The starting design is a 121-residue nanobody, modelled with its CDR2 and CDR3 loops against the MPN domain of the Pseudomonas fluorescens UPF0758 protein PFLU_5982. All structures and binding outcomes here are computed, and none has been tested by experiment.

Target sequence: VLESPKAVRDYLKAMLRHEPHEIFGCLFLDSRHRVLGFEALSQGTIDAAMVYPRQVVKRALAYNAAALILCHNHPSGSLEPSAADRKLTKLLQKALEVVDVRVLDHIIVGDGDPLSMAEYGWL

Starting nanobody: QVQLVESGGGVVQPGRSLRLSCAASGFTFSNADMGWYRQAPGKQRELVARIQLLLRKINYADSVKGRFTISRDNSKNTMYLQMNSLKPEDTAVYYCAALALIRIDELRMHWGQGTQVTVSS

A model of the two together, with the target as the first chain:
């Protein structure tokens, strides 16, 4: 089980914690976990359910990524992953596996220390 | 290696303007979270203005809102702070800073050396 380091959790909190709307993002990584880029795939009034595997795969291939970390914030401050969050994570993991891109974690940003879904076994 | 170099500071009278520049190198400028901070004598360093690049958001301290404008020129890897209607309380050393995630386990806050701004009659 791979746990996300404090550095990436701190970074994502700084970027997302105070956003008034739910933002779904993706941190693209090379094989040595160097950061290739960070993109918001859904933001503003866009429903998180509107994040499609095709979109994520397309961007991962464009970066020539070997791995990625998923993230989103809950404006309410809740760290609890929803059933929809868990389903989307598994769907993306399966889609990215087909193109040899590892989903290392899904980080949820809210009040307090961001939650690692991998640490809690959801990955 | 990351380098941030400030320029444009000086001594000016109240009500006048200055434009600060921060030349950046050694990282992808367009993806960095960048800002201006200041430290007056005997006070803690405080945020003045911040650009959050991914979300394209700009934030200002209440004390400078409406008078200061932060901007950037990606082609020159340079961030600017236009400071209008300067007041004696704006006197401080001004620093540019960048927050960069290099690897998932390596987060760095980079600081420039600072440039002095003095507003006095």
């Amino acid at each position: 089980v791979l746990e996300s380091p404090k550095a990436v959790r701190d970074y994502l909190k700084a970027m997302l914690r105070h956003e008034p709307h739910e933002i779904f993002g993706c941190l693209f990584l090379d094989s040595r976990h160097r950061v290739l880029g960070f993109e918001a795939l859904s933001q503003g009034t866009i429903d998180a359910a509107m994040v499609y595997p095709r979109q994520v795969v397309k961007r991962a291939l464009a970066y020539n990524a070997a791995a990625l970390i998923l993230c989103h914030n809950h404006p309410s401050g809740s760290l609890e992953p929803s059933a929809a969050d868990r389903k989307l994570t598994k769907l993306l993991q399966k889609a990215l596996e087909v193109v040899d891109v590892r989903v290392l974690d899904h980080i949820i940003v809210g009040d307090g220390d961001p939650l690692s879904m991998a640490e809690y076994g959801w990955l | 290696q990351v380098q941030l170099v400030e320029s444009g500071g000086g001594v000016v009278q109240p009500g006048r303007s200055l434009r600060l520049s921060c030349a950046a190198s050694g990282f992808t400028f367009s993806n960095a979270d960048m800002g201006w901070y200041r430290q007056a004598p005997g006070k803690q360093r405080e945020l003045v203005a911040r650009i959050q690049l991914l979300l394209r958001k700009i934030n200002y301290a209440d004390s400078v809102k409406g008078r200061f404008t932060i901007s950037r020129d990606n082609s020159k890897n340079t961030m600017y702070l236009q400071m209008n209607s300067l007041k004696p309380e704006d006197t401080a050393v001004y620093y540019c800073a960048a927050l960069a995630l290099i690897r998932i386990d390596e987060l760095r806050m980079h600081w420039g050396q600072g440039t002095q701004v003095t507003v006095s009659s």

Numbering runs sequentially along each chain, with no antibody scheme. In CDR3, Leu101 and Leu107 rest on the target helix that carries Ala7 and Tyr11. Binder Ile104 sits among target Pro5, Val8, Leu29 and His33, and binder Ile102 makes a main-chain hydrogen bond with target Val35. In CDR2, Arg50 bonds to the backbone of target Ala14, Leu54 leans on target Phe38, and Lys57 forms a salt bridge with target Glu19. Each step alters the best design so far, called the incumbent.

Swapping glutamate 106 to tryptophan is predicted to impair binding severely. This CDR3 glutamate only grazes target Ala7, yet the variant has no reliable placement on the target. So light a contact does not explain the loss, though the large indole may be hard to accommodate.

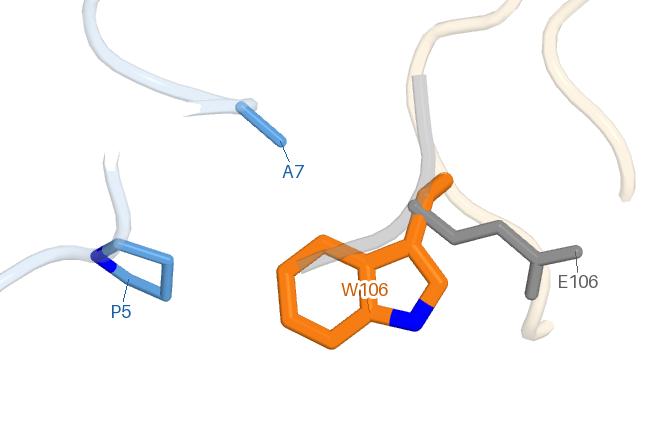
Glutamate 106 to tryptophan, overlaid on the earlier pose, with the old side chain gray, the new one orange, and target Pro5 and Ala7 blue. These views use one predicted model apiece and draw its polar contacts as dashes; the discussion ignores those that don't recur across predictions.

Checked in silico, arginine 103 to glutamine with isoleucine 104 to tyrosine looks like a major downgrade. Binder Arg103 lies against target His33 and the like-charged Arg34, while Ile104 fills a mostly nonpolar hollow. The variant cannot be docked with confidence. Tyrosine may be too large for the hollow, outweighing any relief of charge repulsion, but the two swaps are not separated.

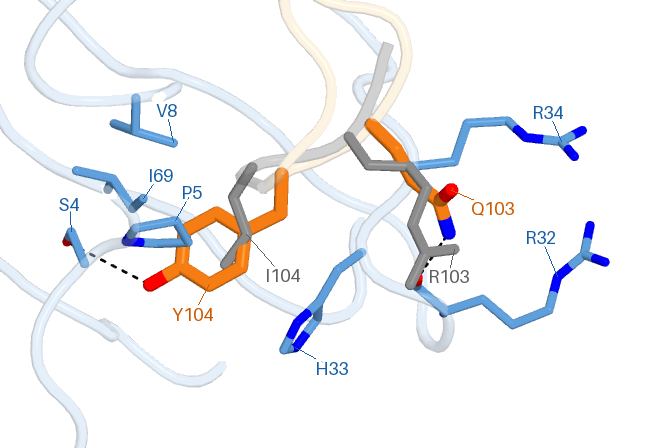
Arginine 103 to glutamine and isoleucine 104 to tyrosine, near target Pro5, Val8, His33 and Arg34.

For glutamine 52 to asparagine with aspartate 105 to glutamate, the computed result is much weaker binding. In the incumbent, Gln52 of CDR2 brushes target Ala14, Met15 and Glu19, and Asp105 of CDR3 rests on target Pro5. Each swap keeps its functional group and alters the reach by one carbon, yet no convincing complex remains. The contacts offer no clear cause.

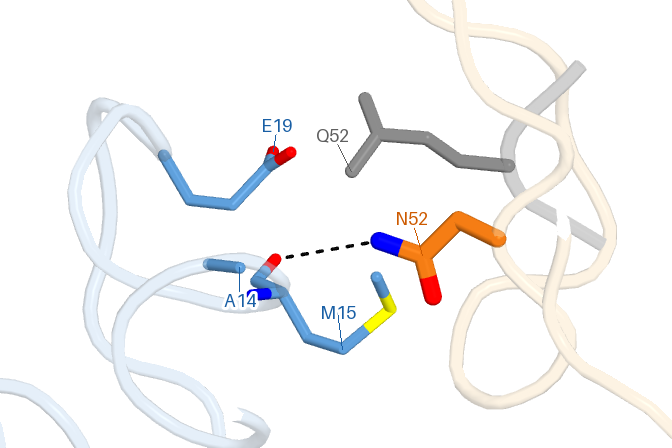
Glutamine 52 to asparagine, beside target Ala14, Met15 and Glu19.

The variant with leucine 101 to isoleucine and isoleucine 104 to methionine is predicted to be a far weaker binder. Binder Leu101 reaches target Ala7, Val8, Tyr11, Leu27 and Val35, adjoining the patch under Ile104. Both replacements are hydrophobic, but the pose becomes uncertain, which suggests that shape matters at one or both sites.

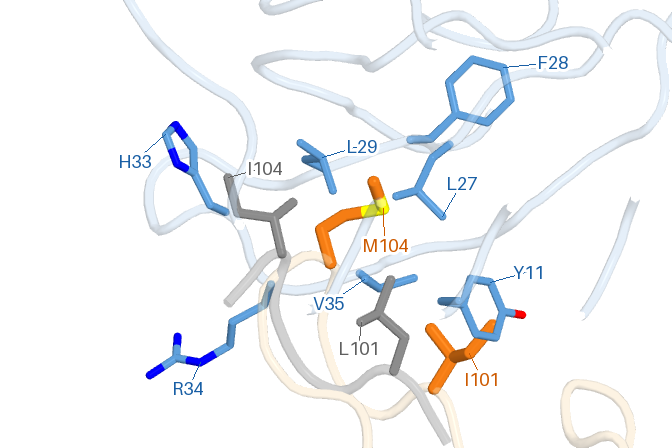
Leucine 101 to isoleucine and isoleucine 104 to methionine, overlaid on the earlier pose near target Tyr11, Leu27, Leu29 and Val35.

Carrying isoleucine 102 to lysine and glutamate 106 to isoleucine, the nanobody is expected to bind far worse than the incumbent. The original residues offer only the backbone bond to target Val35 and a glancing touch on Ala7. The variant finds no dependable pose, perhaps because adding a positive charge and removing a negative one unsettles CDR3.

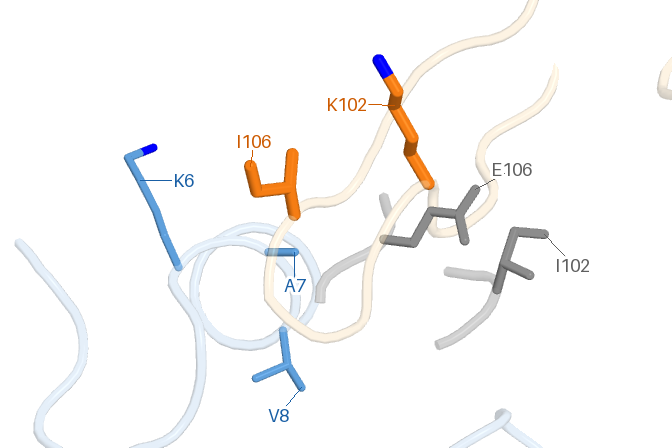
Isoleucine 102 to lysine and glutamate 106 to isoleucine, overlaid on the earlier pose near target Lys6, Ala7 and Val8.

Swapped in together, leucine 99 to glycine and aspartate 105 to lysine sharply impair predicted binding. Leu99, early in CDR3, skims target Tyr11 and Ala14, and Asp105 meets target Pro5. Afterwards the nanobody has no clear seat. Glycine may loosen the base of the loop, or the charge reversal may disturb its fold.

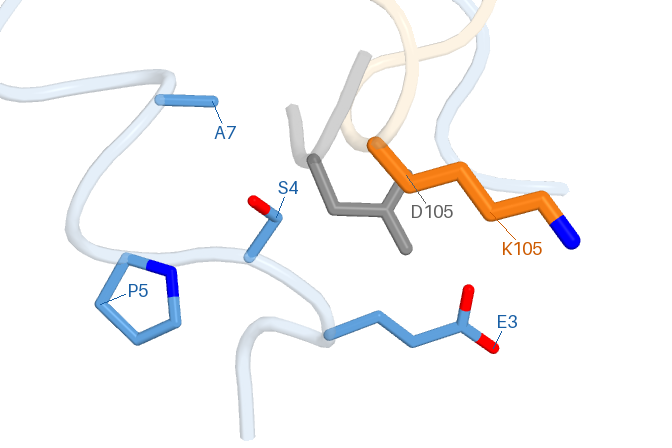
Aspartate 105 to lysine, near target Glu3, Ser4, Pro5 and Ala7.

In the model, isoleucine 104 to tyrosine with aspartate 105 to leucine looks like a steep downgrade. Both original residues touch target Pro5, and no trustworthy arrangement replaces theirs. Tyrosine at 104 now features in two poor variants, which casts suspicion on its bulk without isolating it.

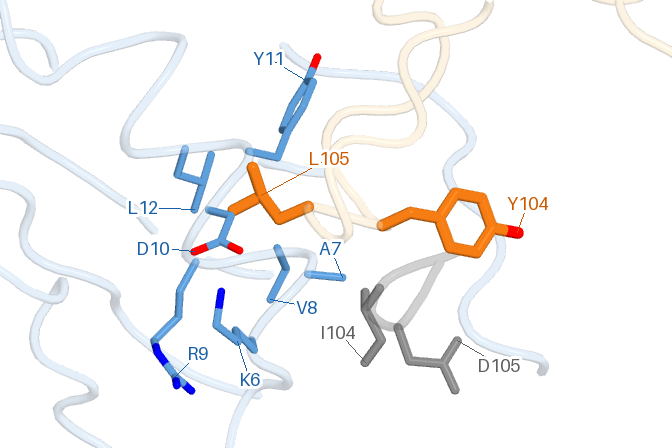
Isoleucine 104 to tyrosine and aspartate 105 to leucine, overlaid on the earlier pose along target Lys6 through Leu12.

Computation gives tighter binding for leucine 99 to isoleucine with methionine 109 to glutamate, and this variant becomes the incumbent. Leu99 had only a faint touch on target Tyr11 and Ala14, Met109 had no lasting contact, and neither replacement holds one. The gains appear elsewhere: Asp33 of CDR1 meets target Met15, and binder Leu54 reaches target Leu16 and Ala40. The effect is probably indirect, through the way CDR3 is supported, and the credit belongs to the pair.

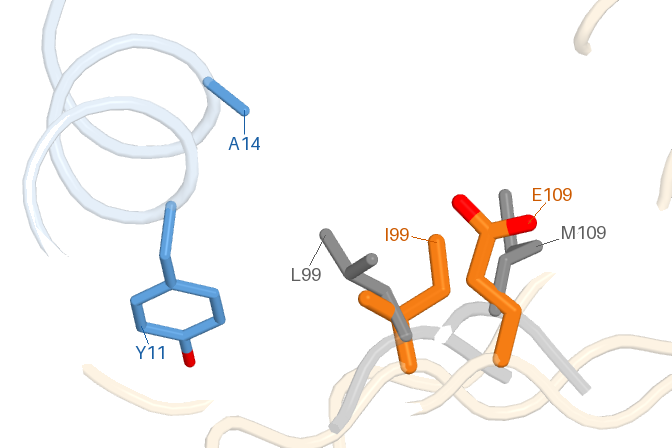
Leucine 99 to isoleucine and methionine 109 to glutamate, with target Tyr11 and Ala14.

As a variant of this incumbent, lysine 57 to arginine with isoleucine 104 to serine is a much weaker predicted binder. Binder Lys57 pairs with target Glu19, and the contacts of Ile104 now include target Ile69. No well-defined complex survives the swaps. Arginine could in principle keep the salt bridge, so a small polar serine in the hydrophobic hollow is the likelier cause, though unproven.

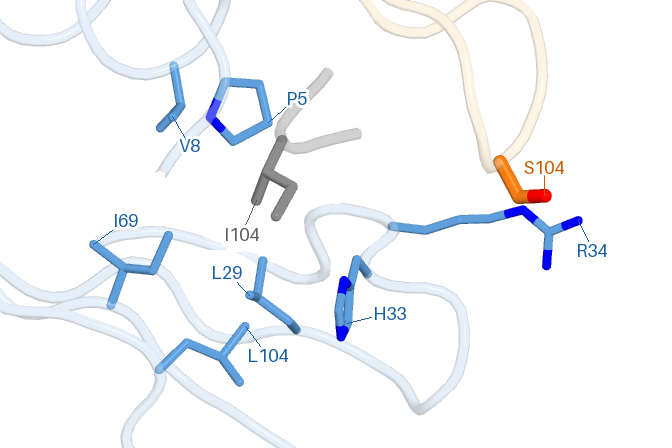
Isoleucine 104 to serine, overlaid on the earlier pose among target Pro5, Val8, Leu29, His33 and Ile69.

With isoleucine 102 to glutamine, the nanobody is expected to bind much like the incumbent, which stays. Both residues make the same backbone hydrogen bond to target Val35. That bond needs no particular side chain, which may be why a polar one can stand in for a hydrophobic one.

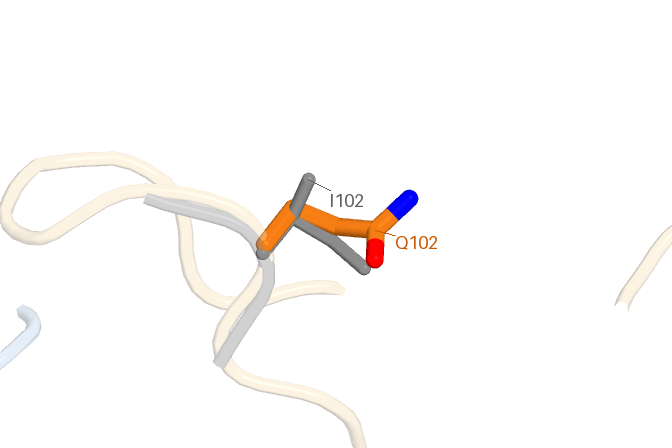
Isoleucine 102 to glutamine, with no target residue near enough to draw.

Swapping isoleucine 104 to leucine leaves predicted binding essentially unaltered, and isoleucine is kept. Leucine touches the same target residues, Pro5, Val8, Leu29, His33 and Ile69, and preserves the backbone bonds to Val8 and His33. The hollow appears to accept either branching pattern in an aliphatic side chain of this size.

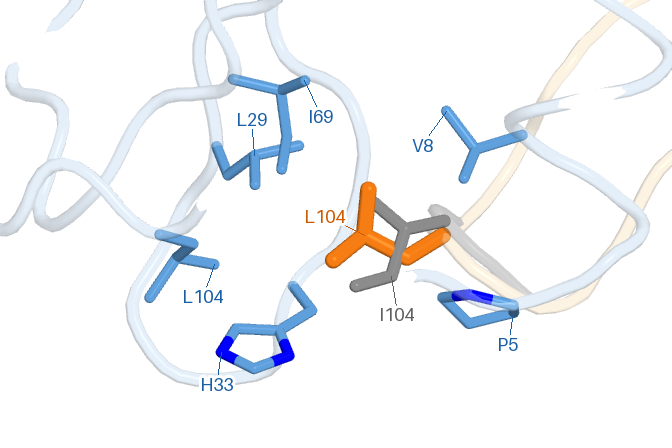
Isoleucine 104 to leucine, among target Pro5, Val8, Leu29, His33 and Ile69.

Checked computationally, aspartate 105 to proline looks like a large downgrade. The aspartate lies on target Pro5, whereas the proline variant cannot be placed reliably. Proline removes a charge and a backbone NH and restricts the chain, so it may distort the loop just where neighbouring Ile104 bonds to the target.

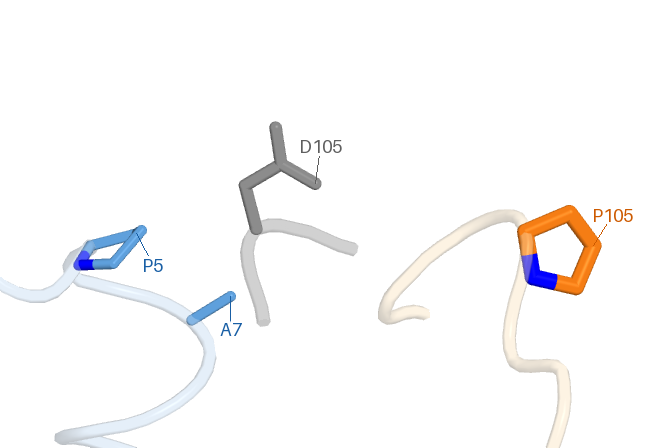
Aspartate 105 to proline, overlaid on the earlier pose beside target Pro5 and Ala7.

The computed result for isoleucine 102 to glycine is much tighter binding, and the swap is carried forward. The backbone bond to target Val35 persists while the nanobody shifts. Binder Arg50 regains its bond to the backbone of target Ala14, Leu54 trades target Leu16 and Glu39 for Tyr11 and Val35, and Asp33 leaves target Met15. Since isoleucine and glutamine perform alike here, the benefit plausibly comes from having no side chain, which allows a closer approach or otherwise strained backbone angles.

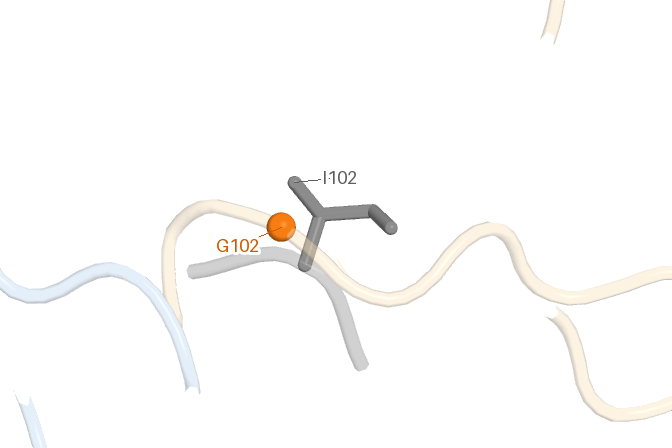
Isoleucine 102 to glycine, with no target residue within drawing range.

The variant with leucine 55 to histidine and glycine 102 to glutamine is modelled as a far weaker binder. In the incumbent, Leu55 of CDR2 covers target Met15 and Phe38, but the more polar histidine makes no stable contact. Gln102 keeps the bond to target Val35. The pose moves, bringing binder Leu101 onto target Ala7, Val8 and Val35 while Asp33 and Leu54 lose target Tyr11. Giving up the leucine and the glycine may both contribute.

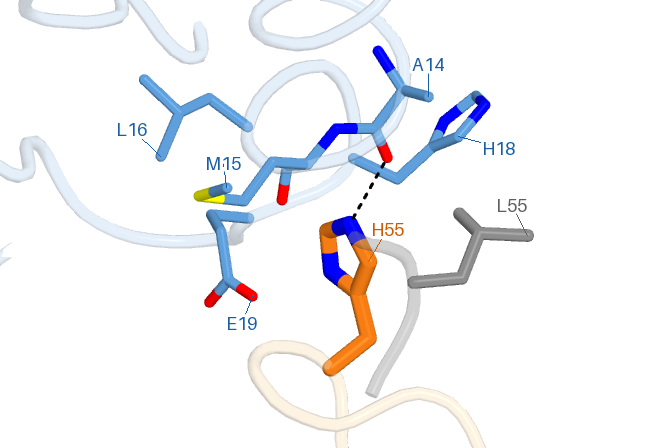
Leucine 55 to histidine, with the old binder overlaid on the new pose near target Met15, Leu16, His18 and Glu19.

Carrying aspartate 33 to tyrosine and arginine 108 to tyrosine, the design is predicted to bind much worse. Binder Asp33 lies against target Tyr11 and hydrogen-bonds to it, whereas Tyr33 settles on target Ala14 and Met15. Position 108 in CDR3 has no persistent contact either way. As the nanobody shifts, its Asn31 picks up target Tyr11 and Val35, but Leu54 loses both and Arg50 loses its bond to target Ala14. The larger ring at 33 may displace CDR2, although an indirect effect from 108 remains possible.

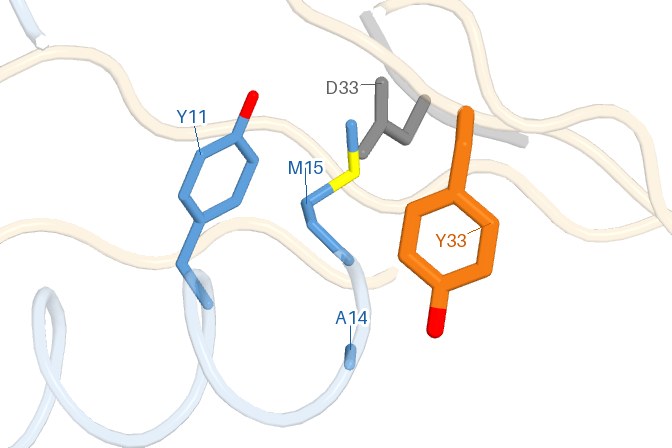
Aspartate 33 to tyrosine, beside target Tyr11, Ala14 and Met15.

Swapped into the incumbent, leucine 55 to phenylalanine greatly impairs modelled binding. The side chain moves from target Met15 and Phe38 to Ile23 and Ala40. Binder Arg50 and Gln52 lose their bonds to the target backbone and Leu54 leaves target Tyr11, and a new bond from Asn31 to target Val35 apparently does not compensate. Together with the histidine variant, this suggests that a flat ring fits here less well than leucine.

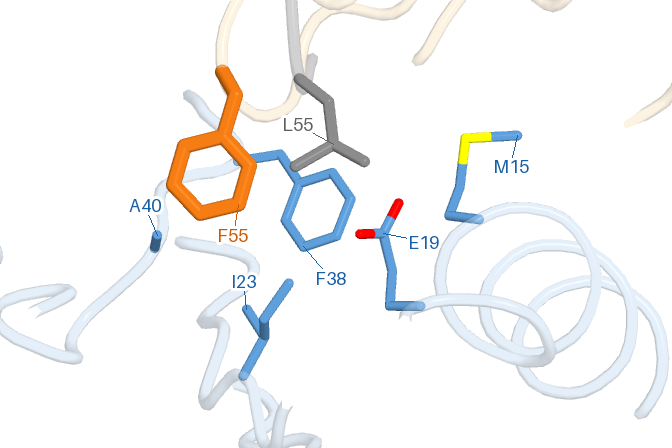
Leucine 55 to phenylalanine, among target Met15, Glu19, Ile23, Phe38 and Ala40.

In silico, leucine 54 to valine with glycine 102 to tyrosine looks like a downgrade. Binder Leu54 spans target Tyr11, Met15, Val35, Gly37 and Phe38, of which the shorter valine keeps only Phe38. Tyr102 retains the backbone bond to target Val35, but the pose changes and binder Asp33 lets go of target Tyr11. Either the reduced reach or the restored side chain at 102 could account for the decline.

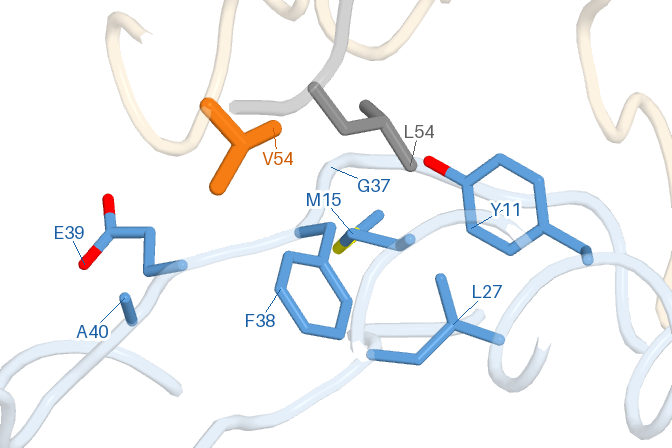
Leucine 54 to valine, near target Tyr11, Met15, Gly37 and Phe38.

For glutamine 52 to leucine, the computed binding is tighter, and the swap is kept. The glutamine hydrogen-bonds to the backbone of target Met15, while leucine merely brushes that residue. These contacts do not explain the gain, though a nonpolar side chain may cost less to shield from water.

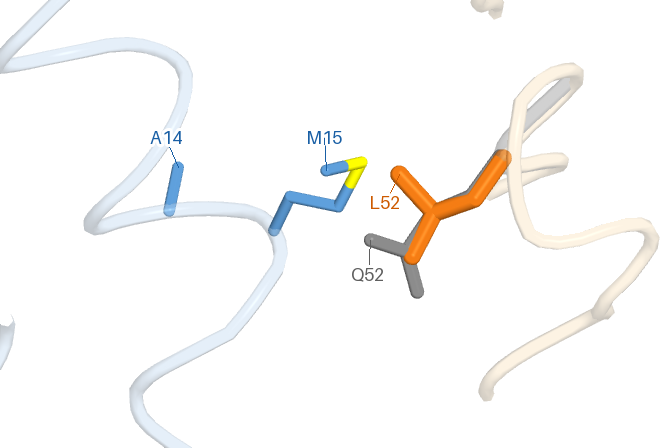
Glutamine 52 to leucine, beside target Ala14 and Met15.

The best design overall combines glutamine 52 to leucine, leucine 99 to isoleucine, isoleucine 102 to glycine and methionine 109 to glutamate. It is predicted to bind far better than the start, and its interface is modelled with confidence.

Final nanobody: QVQLVESGGGVVQPGRSLRLSCAASGFTFSNADMGWYRQAPGKQRELVARILLLLRKINYADSVKGRFTISRDNSKNTMYLQMNSLKPEDTAVYYCAAIALGRIDELREHWGQGTQVTVSS

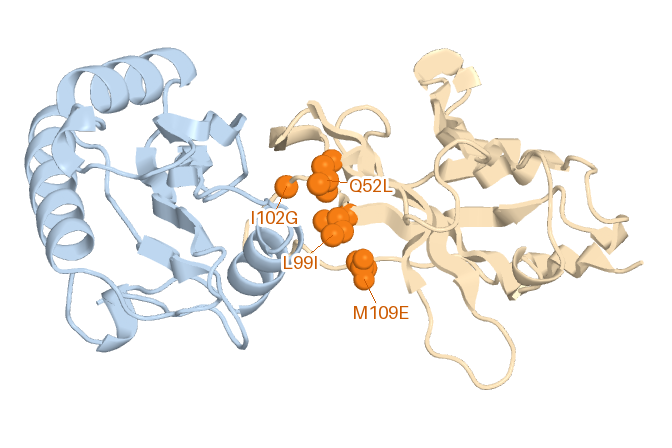
The whole final complex, with the target pale blue, the binder pale orange and the side chains that differ from the start as orange spheres.

The predictions favor a binder that covers two hydrophobic areas of this target with medium-sized aliphatic side chains. In CDR3, isoleucine or leucine at 104 fills the hollow formed by target Pro5, Val8, Leu29 and His33. In CDR2, leucines at 54 and 55 bridge target Met15 on the helix and Phe38 on the strand. Target Tyr11 is ringed by binder Leu54, Ile99, Leu101 and Leu107, with a hydrogen bond to Asp33. The favored pose also keeps Arg50 on the backbone of target Ala14 and Lys57 paired with target Glu19. Position 102 holds target Val35 through its main chain and does best as glycine among the residues tried, while leucine is preferred to glutamine at 52.

The predictions argue directly against phenylalanine at 55, proline at 105 and tryptophan at 106. With less certainty, because the evidence comes from paired swaps, they also disfavor aromatic or small polar residues at 104, a shorter side chain at 54, and replacing Asp33 or Asp105. Lightly touching positions such as 52 and 106 should not be treated as free, since a single swap at either changes the predicted binding.